# Mutating a helical minibinder against an EfeO-type cupredoxin-like domain

The target was an EfeO-type cupredoxin-like domain-containing protein from Burkholderiales, possibly just one domain of it: MAAVLALGLYVSQAVAQESPVVSIKEFMFVPMSTTIKAGSTVTWKNLDDEAHSIIAEGGLFRSDALDQNGTFSFRFDKPGVYKVVCGLHPNMKETITVE

The starting design was a 94-residue minibinder: SLAEAEAVLNQTADKLWEQMEKYEATEQRARRNGASEADRQELQRLEEEIERLKAMIRRLREIRRRMRRARRSGSSGDLDEAEAELQQVIEQQQ

Here is the predicted structure of the unmutated complex.
Amino acid sequence: MAAVLALGLYVSQAVAQESPVVSIKEFMFVPMSTTIKAGSTVTWKNLDDEAHSIIAEGGLFRSDALDQNGTFSFRFDKPGVYKVVCGLHPNMKETITVE
Amino acid sequence: SLAEAEAVLNQTADKLWEQMEKYEATEQRARRNGASEADRQELQRLEEEIERLKAMIRRLREIRRRMRRARRSGSSGDLDEAEAELQQVIEQQQ
């Protein structure tokens, strides 16, 4: 009886996919560098008063403009290094590393 | 004007990103080669400038909020005050 419950707990500890949140604050991606495993979803949240957008260089994705508290999510299935910029502020950059 | 406030805000953000790139480059060089006295002084100067620019951005956002409120309410007095403060900030950039 007790041993069966313990085995159930072990199974529930399977590796979970990461779901990191990148904040946009004071014209910066926070953090500016994020490492995730393939299959993980990144969510961006705009904490600034200004509108911002989320664009992968090379065209992998492009969000609409996000107003304050707006969010955008994308699942990264392929390993690689992805440069992400704001389309409204092209010098505003971050890097997503997918392993 | 609101247009002027937006332009100055964007210009200030561009300066902030420029200083942050210099900070990162200097920090990476110092980690790789060992921090010299000059590196430590440069990092301190950059930190001070970055904090000044962040404070300026916060002030410019506040000015912009006051301008937006004054336009909604039709208060020319409040708009004039916000315009005066904007010009003060612009002069400090010189």

The site lay mostly in loops. The target offered a hydrophobic surface made of Phe27, Met28, Met32 and Met92, the polar His89, Asn91 and Lys93, and four acids: Glu26, Asp48, Asp49 and Glu50. Of these, only Met28 and Lys93 sat in strands.

On helix 1 of the starting binder, Leu9 and Ala13 rested against target Phe27, and Met20 against target Met28. Binder Trp17 hydrogen-bonded to the Phe27 backbone and lay on the target's Asn91 and Met92. From helix 2, Ile57 also met Phe27, while three arginines formed salt bridges to the target: Arg58 with Glu26, Arg61 with Asp48 and Glu50, and Arg64 with Asp49 and Glu50.

All structures and outcomes here were computed, and no affinity was measured. Each candidate was built on, and compared with, the best design so far, called the baseline.

## Candidate 1: R61K

R61K, on helix 2, gave a large predicted gain and became the baseline. Lysine kept arginine's salt bridges to target Asp48 and Glu50 and added one to Asp49, while binder Arg58 settled against target Glu26. Lysine's compact charged tip may suit this acidic loop better than a broad guanidinium group, so the extra bridge need not have been the cause.

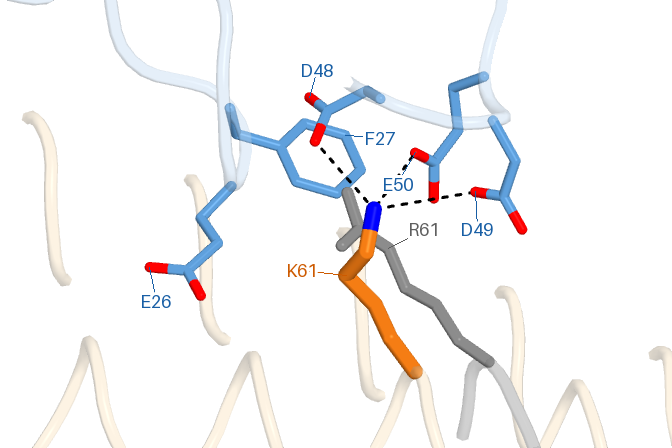
R61K near target Glu26, Phe27 and Asp48 to Glu50, with the old side chain gray, the new one orange and target residues blue. Only one of the repeated predictions is pictured each time, with dashes for its possible hydrogen bonds; the text follows the consensus of the predictions, so the two can differ.

## Candidate 2: E21D and R64K

With E21D on helix 1 and R64K on helix 2, the modelled interface improved, and both were carried forward. Glu21 had only grazed target Lys93, whereas the shorter Asp21 formed a salt bridge with it. Lys64 kept the bridge to target Glu50, but positions 64 and 61 both lost theirs to Asp49. The new ion pair plausibly outweighed those losses, though neither mutation was tested alone.

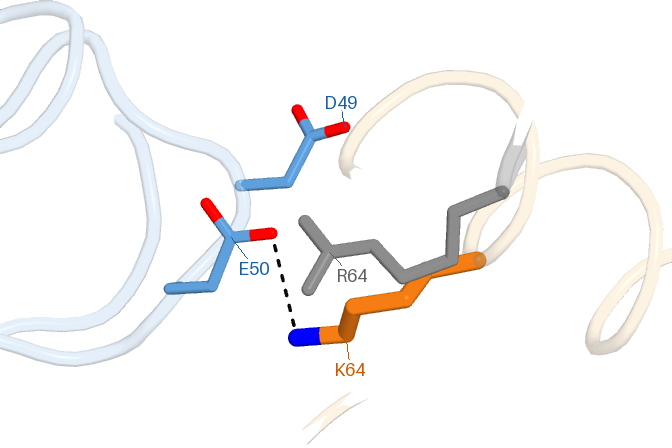
R64K beside target Asp49 and Glu50.

## Candidate 3: D21M and K61Y

Combining D21M and K61Y produced a large predicted loss, leaving the baseline unchanged. The binder could not be placed reliably, so its new contacts were unknown. Both replacements were neutral, which probably cost the charge pairing of Asp21 with target Lys93 and of Lys61 with target Asp48 and Glu50.

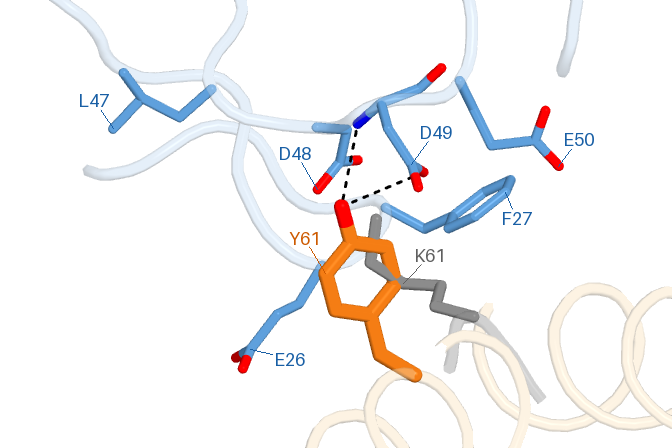
K61Y with target Glu26, Phe27 and Leu47 to Glu50.

## Candidate 4: K64Q and R65A

Predicted affinity decreased with K64Q and R65A, neighbours on helix 2, and they were dropped. Lys64 had paired with target Glu50, and Arg65 with target Asp49. Gln64 only brushed Glu50, and Ala65 made no lasting contact, suggesting that the acidic loop favored positive charge along this stretch.

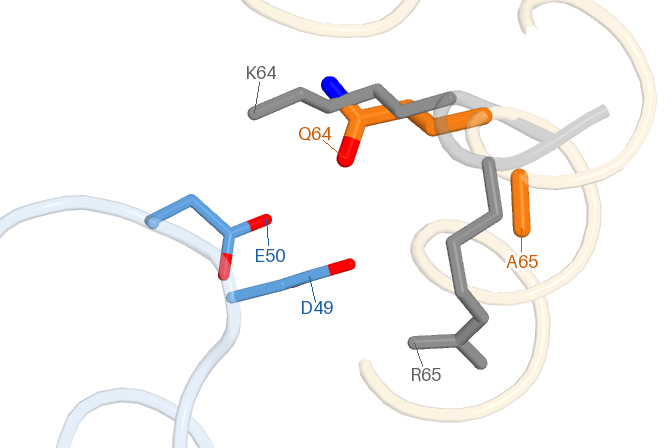
K64Q and R65A opposite target Asp49 and Glu50.

## Candidate 5: L9R

The helix 1 mutant L9R was predicted to bind far worse and was discarded. Leu9 had leaned on target Phe27, and with arginine no dependable binding arrangement emerged. A likely reason was the cost of pulling a charged group out of water into a hydrophobic contact.

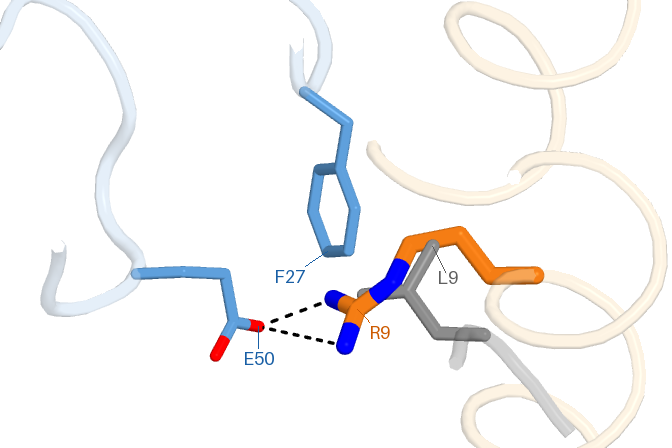
L9R near target Phe27 and Glu50.

## Candidate 6: K54L

K54L, on helix 2, left predicted affinity essentially unchanged, so Lys54 stayed. The binder shifted on the target, but leucine lay against target Met28 as lysine had. That contact may have needed only a stretch of hydrocarbon, which both side chains supply.

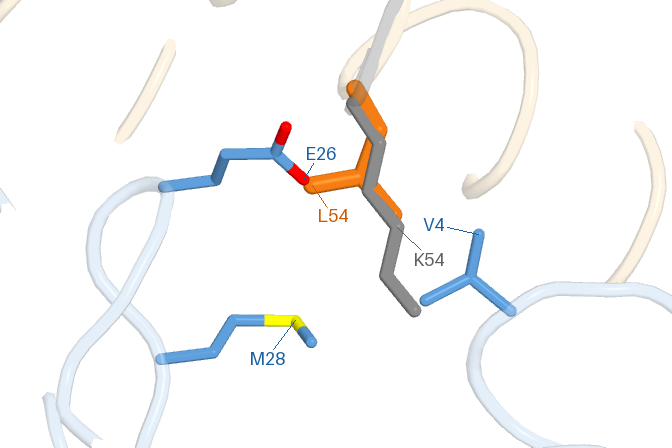
K54L with target Val4, Glu26 and Met28, the old binder overlaid on the new pose.

## Candidate 7: W17V

The modelled interface deteriorated sharply with W17V, which was not kept. Trp17 had hydrogen-bonded to the target's Phe27 backbone while covering Phe27, His89, Asn91 and Met92. Valine has neither that reach nor a side-chain hydrogen-bond donor, which may be why no trustworthy complex was predicted.

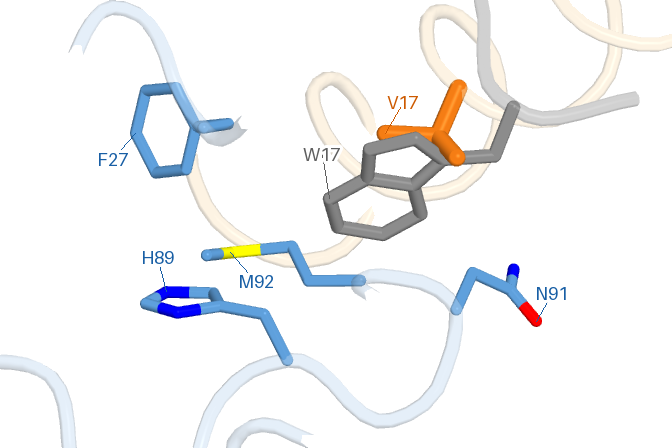
W17V among target Phe27, His89, Asn91 and Met92.

## Candidate 8: A13R and R58Q

A13R on helix 1 and R58Q on helix 2 brought a large predicted loss and were set aside. Ala13 had touched target Phe27, and Arg58 had formed a salt bridge with target Glu26. The mutant's placement was too uncertain to interpret. Crowding at Phe27, loss of the ion pair, or both could have been responsible.

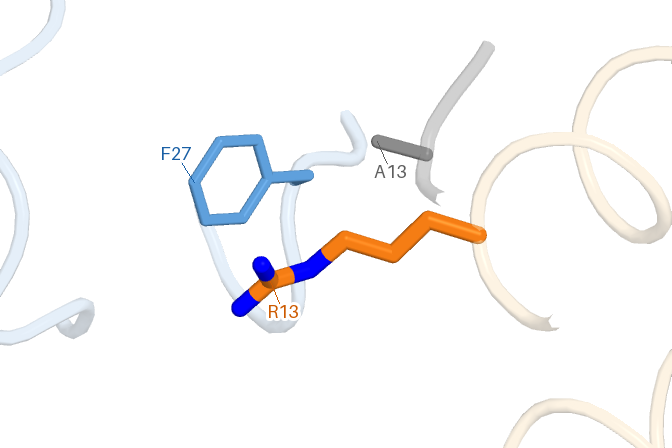
A13R beside target Phe27.

## Candidate 9: K61R

The reversion K61R decreased predicted affinity greatly, so lysine remained. Arginine nevertheless kept the bridges to target Asp48 and Glu50 and added Asp49. Meanwhile, binder Trp17 traded packing on the target's Phe27 and His89 for Met28, Met32 and Lys93. These contacts did not explain the loss, but it agreed with candidate 1 in favoring lysine. Reaching more acids was evidently not enough.

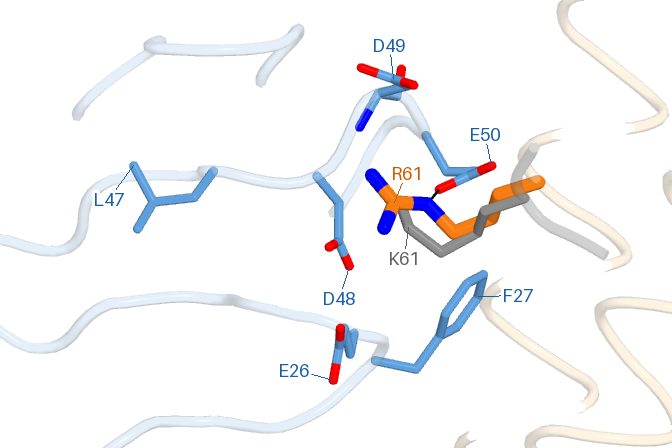
K61R with target Glu26, Phe27 and Leu47 to Glu50.

## Candidate 10: A13G and K64S

Carrying A13G and K64S, this candidate was predicted to bind much worse and went no further. Gly13 lost alanine's contact with target Phe27, Ser64 lost the bridge to target Glu50, and binder Trp17 repacked as in candidate 9. Either missing contact could have mattered, as could glycine's tendency to destabilize helices.

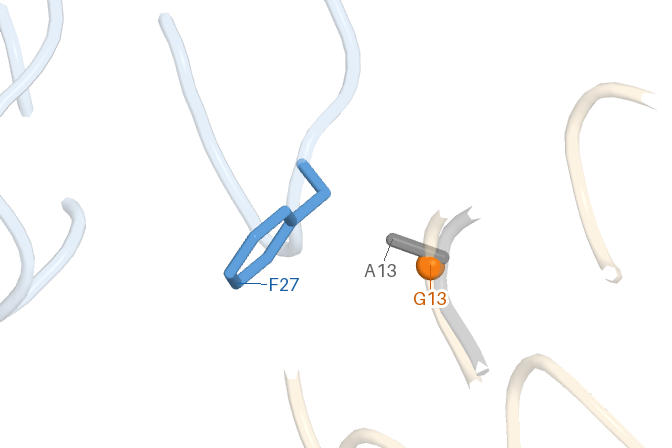
A13G next to target Phe27.

## Candidate 11: W17N and K61L

W17N with K61L gave a large predicted loss, and the baseline stood. Asn17 retained the hydrogen bond to the target backbone and contact with Asn91 and Met92, but stopped packing against Phe27 and His89. Leu61 touched target Glu50 but could form no salt bridges. New links from binder Asp14 to target Asn91 and from binder Arg68 to target Glu50 apparently could not replace the lost aromatic surface and charge.

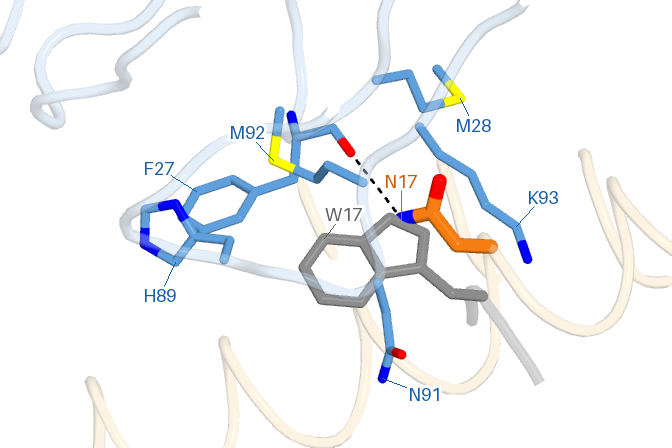
W17N among target Phe27, Met28, His89 and Asn91 to Lys93.

## Candidate 12: A13Q and K61Y

The modelled interface deteriorated under A13Q and K61Y, and neither was retained. The binder moved, with Gln13 hydrogen-bonding to the target's Phe27 backbone and touching Asn91. Tyr61 replaced lysine's salt bridges with packing against target Glu26, Phe27 and Asp48, plus a hydrogen bond to Asp48. Binder Trp17 lost both its hydrogen bond and its packing at Phe27. The new contacts seemingly fell short of those they displaced.

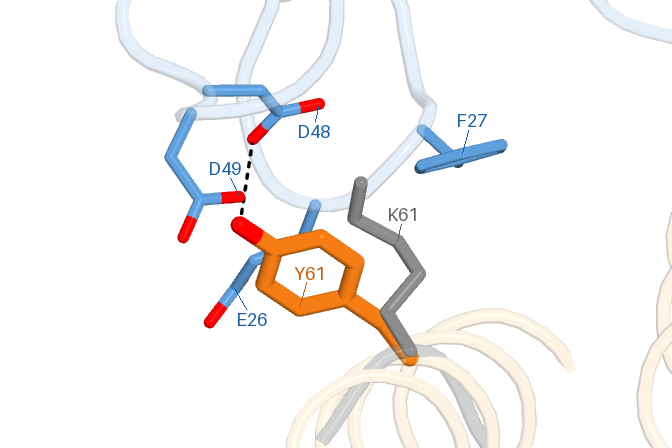
K61Y with target Glu26, Phe27, Asp48 and Asp49, the old binder superposed on the new pose.

## Candidate 13: N10Q

N10Q, on helix 1, made no appreciable difference to predicted binding and was not adopted. Asn10 had skimmed target Phe27 and His89, and Gln10 skimmed only His89, consistent with a peripheral position. A bridge between binder Arg68 and target Asp49 disappeared without evident cost.

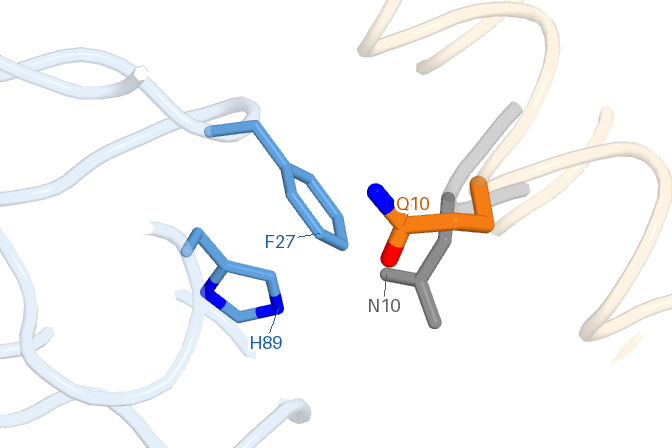
N10Q near target Phe27 and His89.

## Candidate 14: A13V and K15R

Predicted affinity increased with A13V and K15R, both on helix 1, making this the new baseline. Val13 met target Phe27 as alanine had, while position 15 made no consistent target contact before or after. Binder Asp14 gained a hydrogen bond to target Asn91, Trp17 moved its packing from target Phe27 and His89 to Met28 and Met32, and binder Leu16 left Met28. Valine may have filled the space beside Phe27 more snugly, although a contribution from Arg15 could not be excluded.

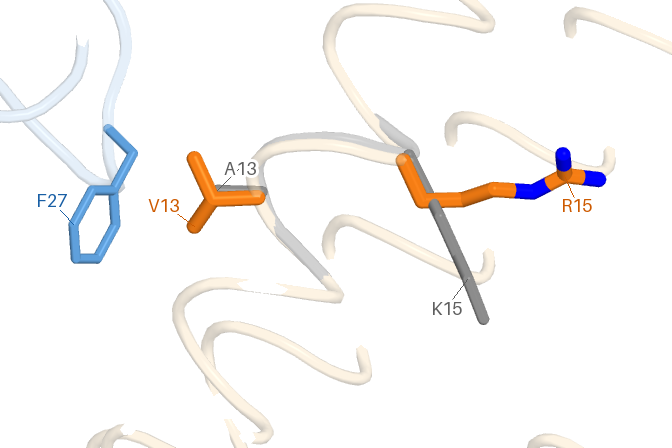
A13V and K15R with target Phe27.

## Candidate 15: L16E

L16E, on helix 1, resulted in a predicted loss, so leucine stayed. Neither side chain held a steady contact with the target, though binder Lys54 came away from target Met28. The contacts offered little explanation, and the effect may have been indirect.

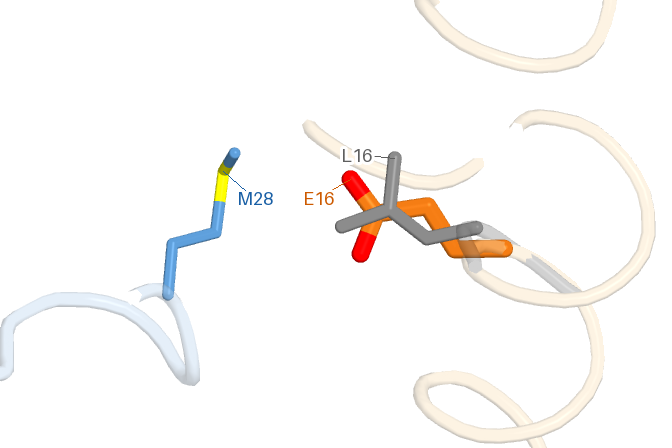
L16E with target Met28.

## Candidate 16: L9M and K61R

The double mutant with L9M and K61R was predicted to bind worse and was dropped. Met9 preserved leucine's contact with target Phe27. Arg61 kept the bridges to target Asp48 and Glu50 but lacked the Phe27 contact that Lys61 made in this baseline. Earlier comparisons made arginine the likelier cause, leaving methionine's own effect unresolved.

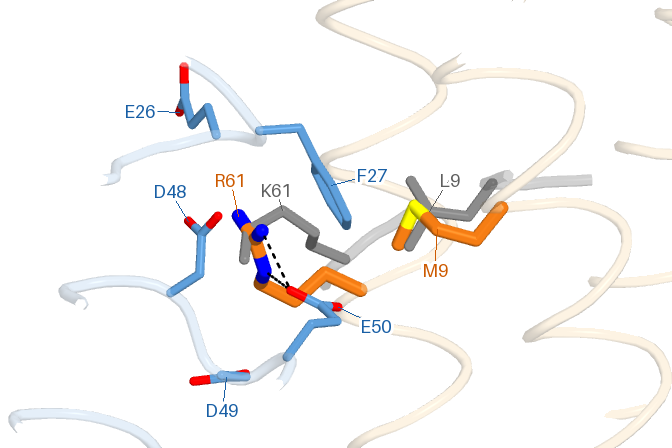
K61R and L9M with target Glu26, Phe27 and Asp48 to Glu50.

## Candidate 17: N10Q and V13I

With N10Q and V13I, predicted affinity decreased steeply, and the baseline was kept. The contacts hardly changed: Gln10 still grazed target His89, Ile13 still met target Phe27, and binder Lys61 even gained a bridge to target Asp49. Since N10Q alone had been neutral on the previous baseline, suspicion fell on isoleucine, whose extra carbon may have overfilled the space.

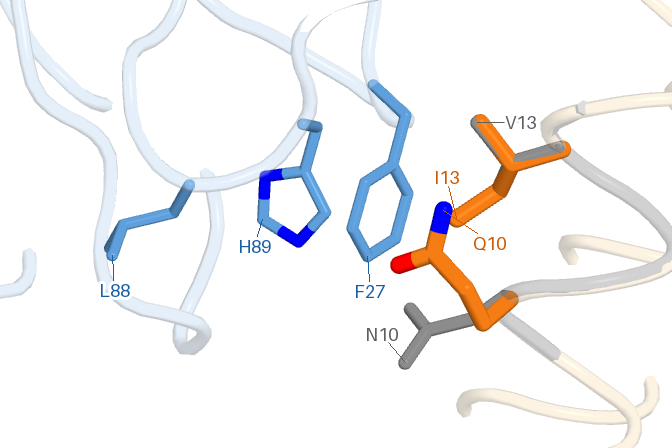
V13I and N10Q with target Phe27, Leu88 and His89, the old binder overlaid on the new pose.

## The final design

Candidate 14 was the best overall, a large predicted gain over the start with a confidently modelled interface. It carried A13V, K15R, E21D, R61K and R64K.

Its sequence was: SLAEAEAVLNQTVDRLWEQMDKYEATEQRARRNGASEADRQELQRLEEEIERLKAMIRRLKEIKRRMRRARRSGSSGDLDEAEAELQQVIEQQQ

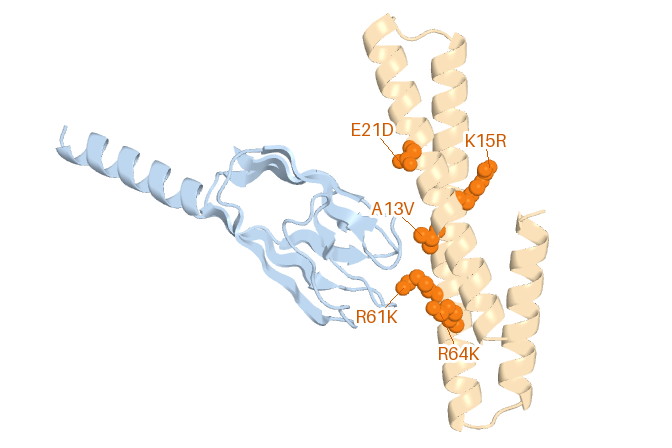
The final complex, with the target pale blue, the binder pale orange and the side chains that differ from the start as orange spheres.

## What this target wants from a binder

The predictions favored a close hydrophobic fit around target Phe27, supplied by binder Leu9, Val13 and Ile57. Position 13 appeared to need a small nonpolar side chain, valine or alanine, although it was never mutated alone. Position 17 favored tryptophan, which combined a hydrogen bond to the Phe27 backbone with broad coverage of target Met28, Met32 and Asn91 to Lys93. Binder Met20 and Lys54 added packing on Met28, with leucine serving about as well at 54.

Around this core, the models preferred complementary charges: binder Asp21 for target Lys93, Arg58 for target Glu26, and Lys61, Lys64 and Arg65 for the target's acidic loop from Asp48 to Glu50. Charge alone was not sufficient, since lysine was strongly preferred over arginine at 61.

On the binder, the predictions argued against arginine at 9, glutamate at 16, shrinking Trp17 and neutralizing the salt-bridging residues. Candidates with glycine or anything larger than valine at 13 also fared worse in the models.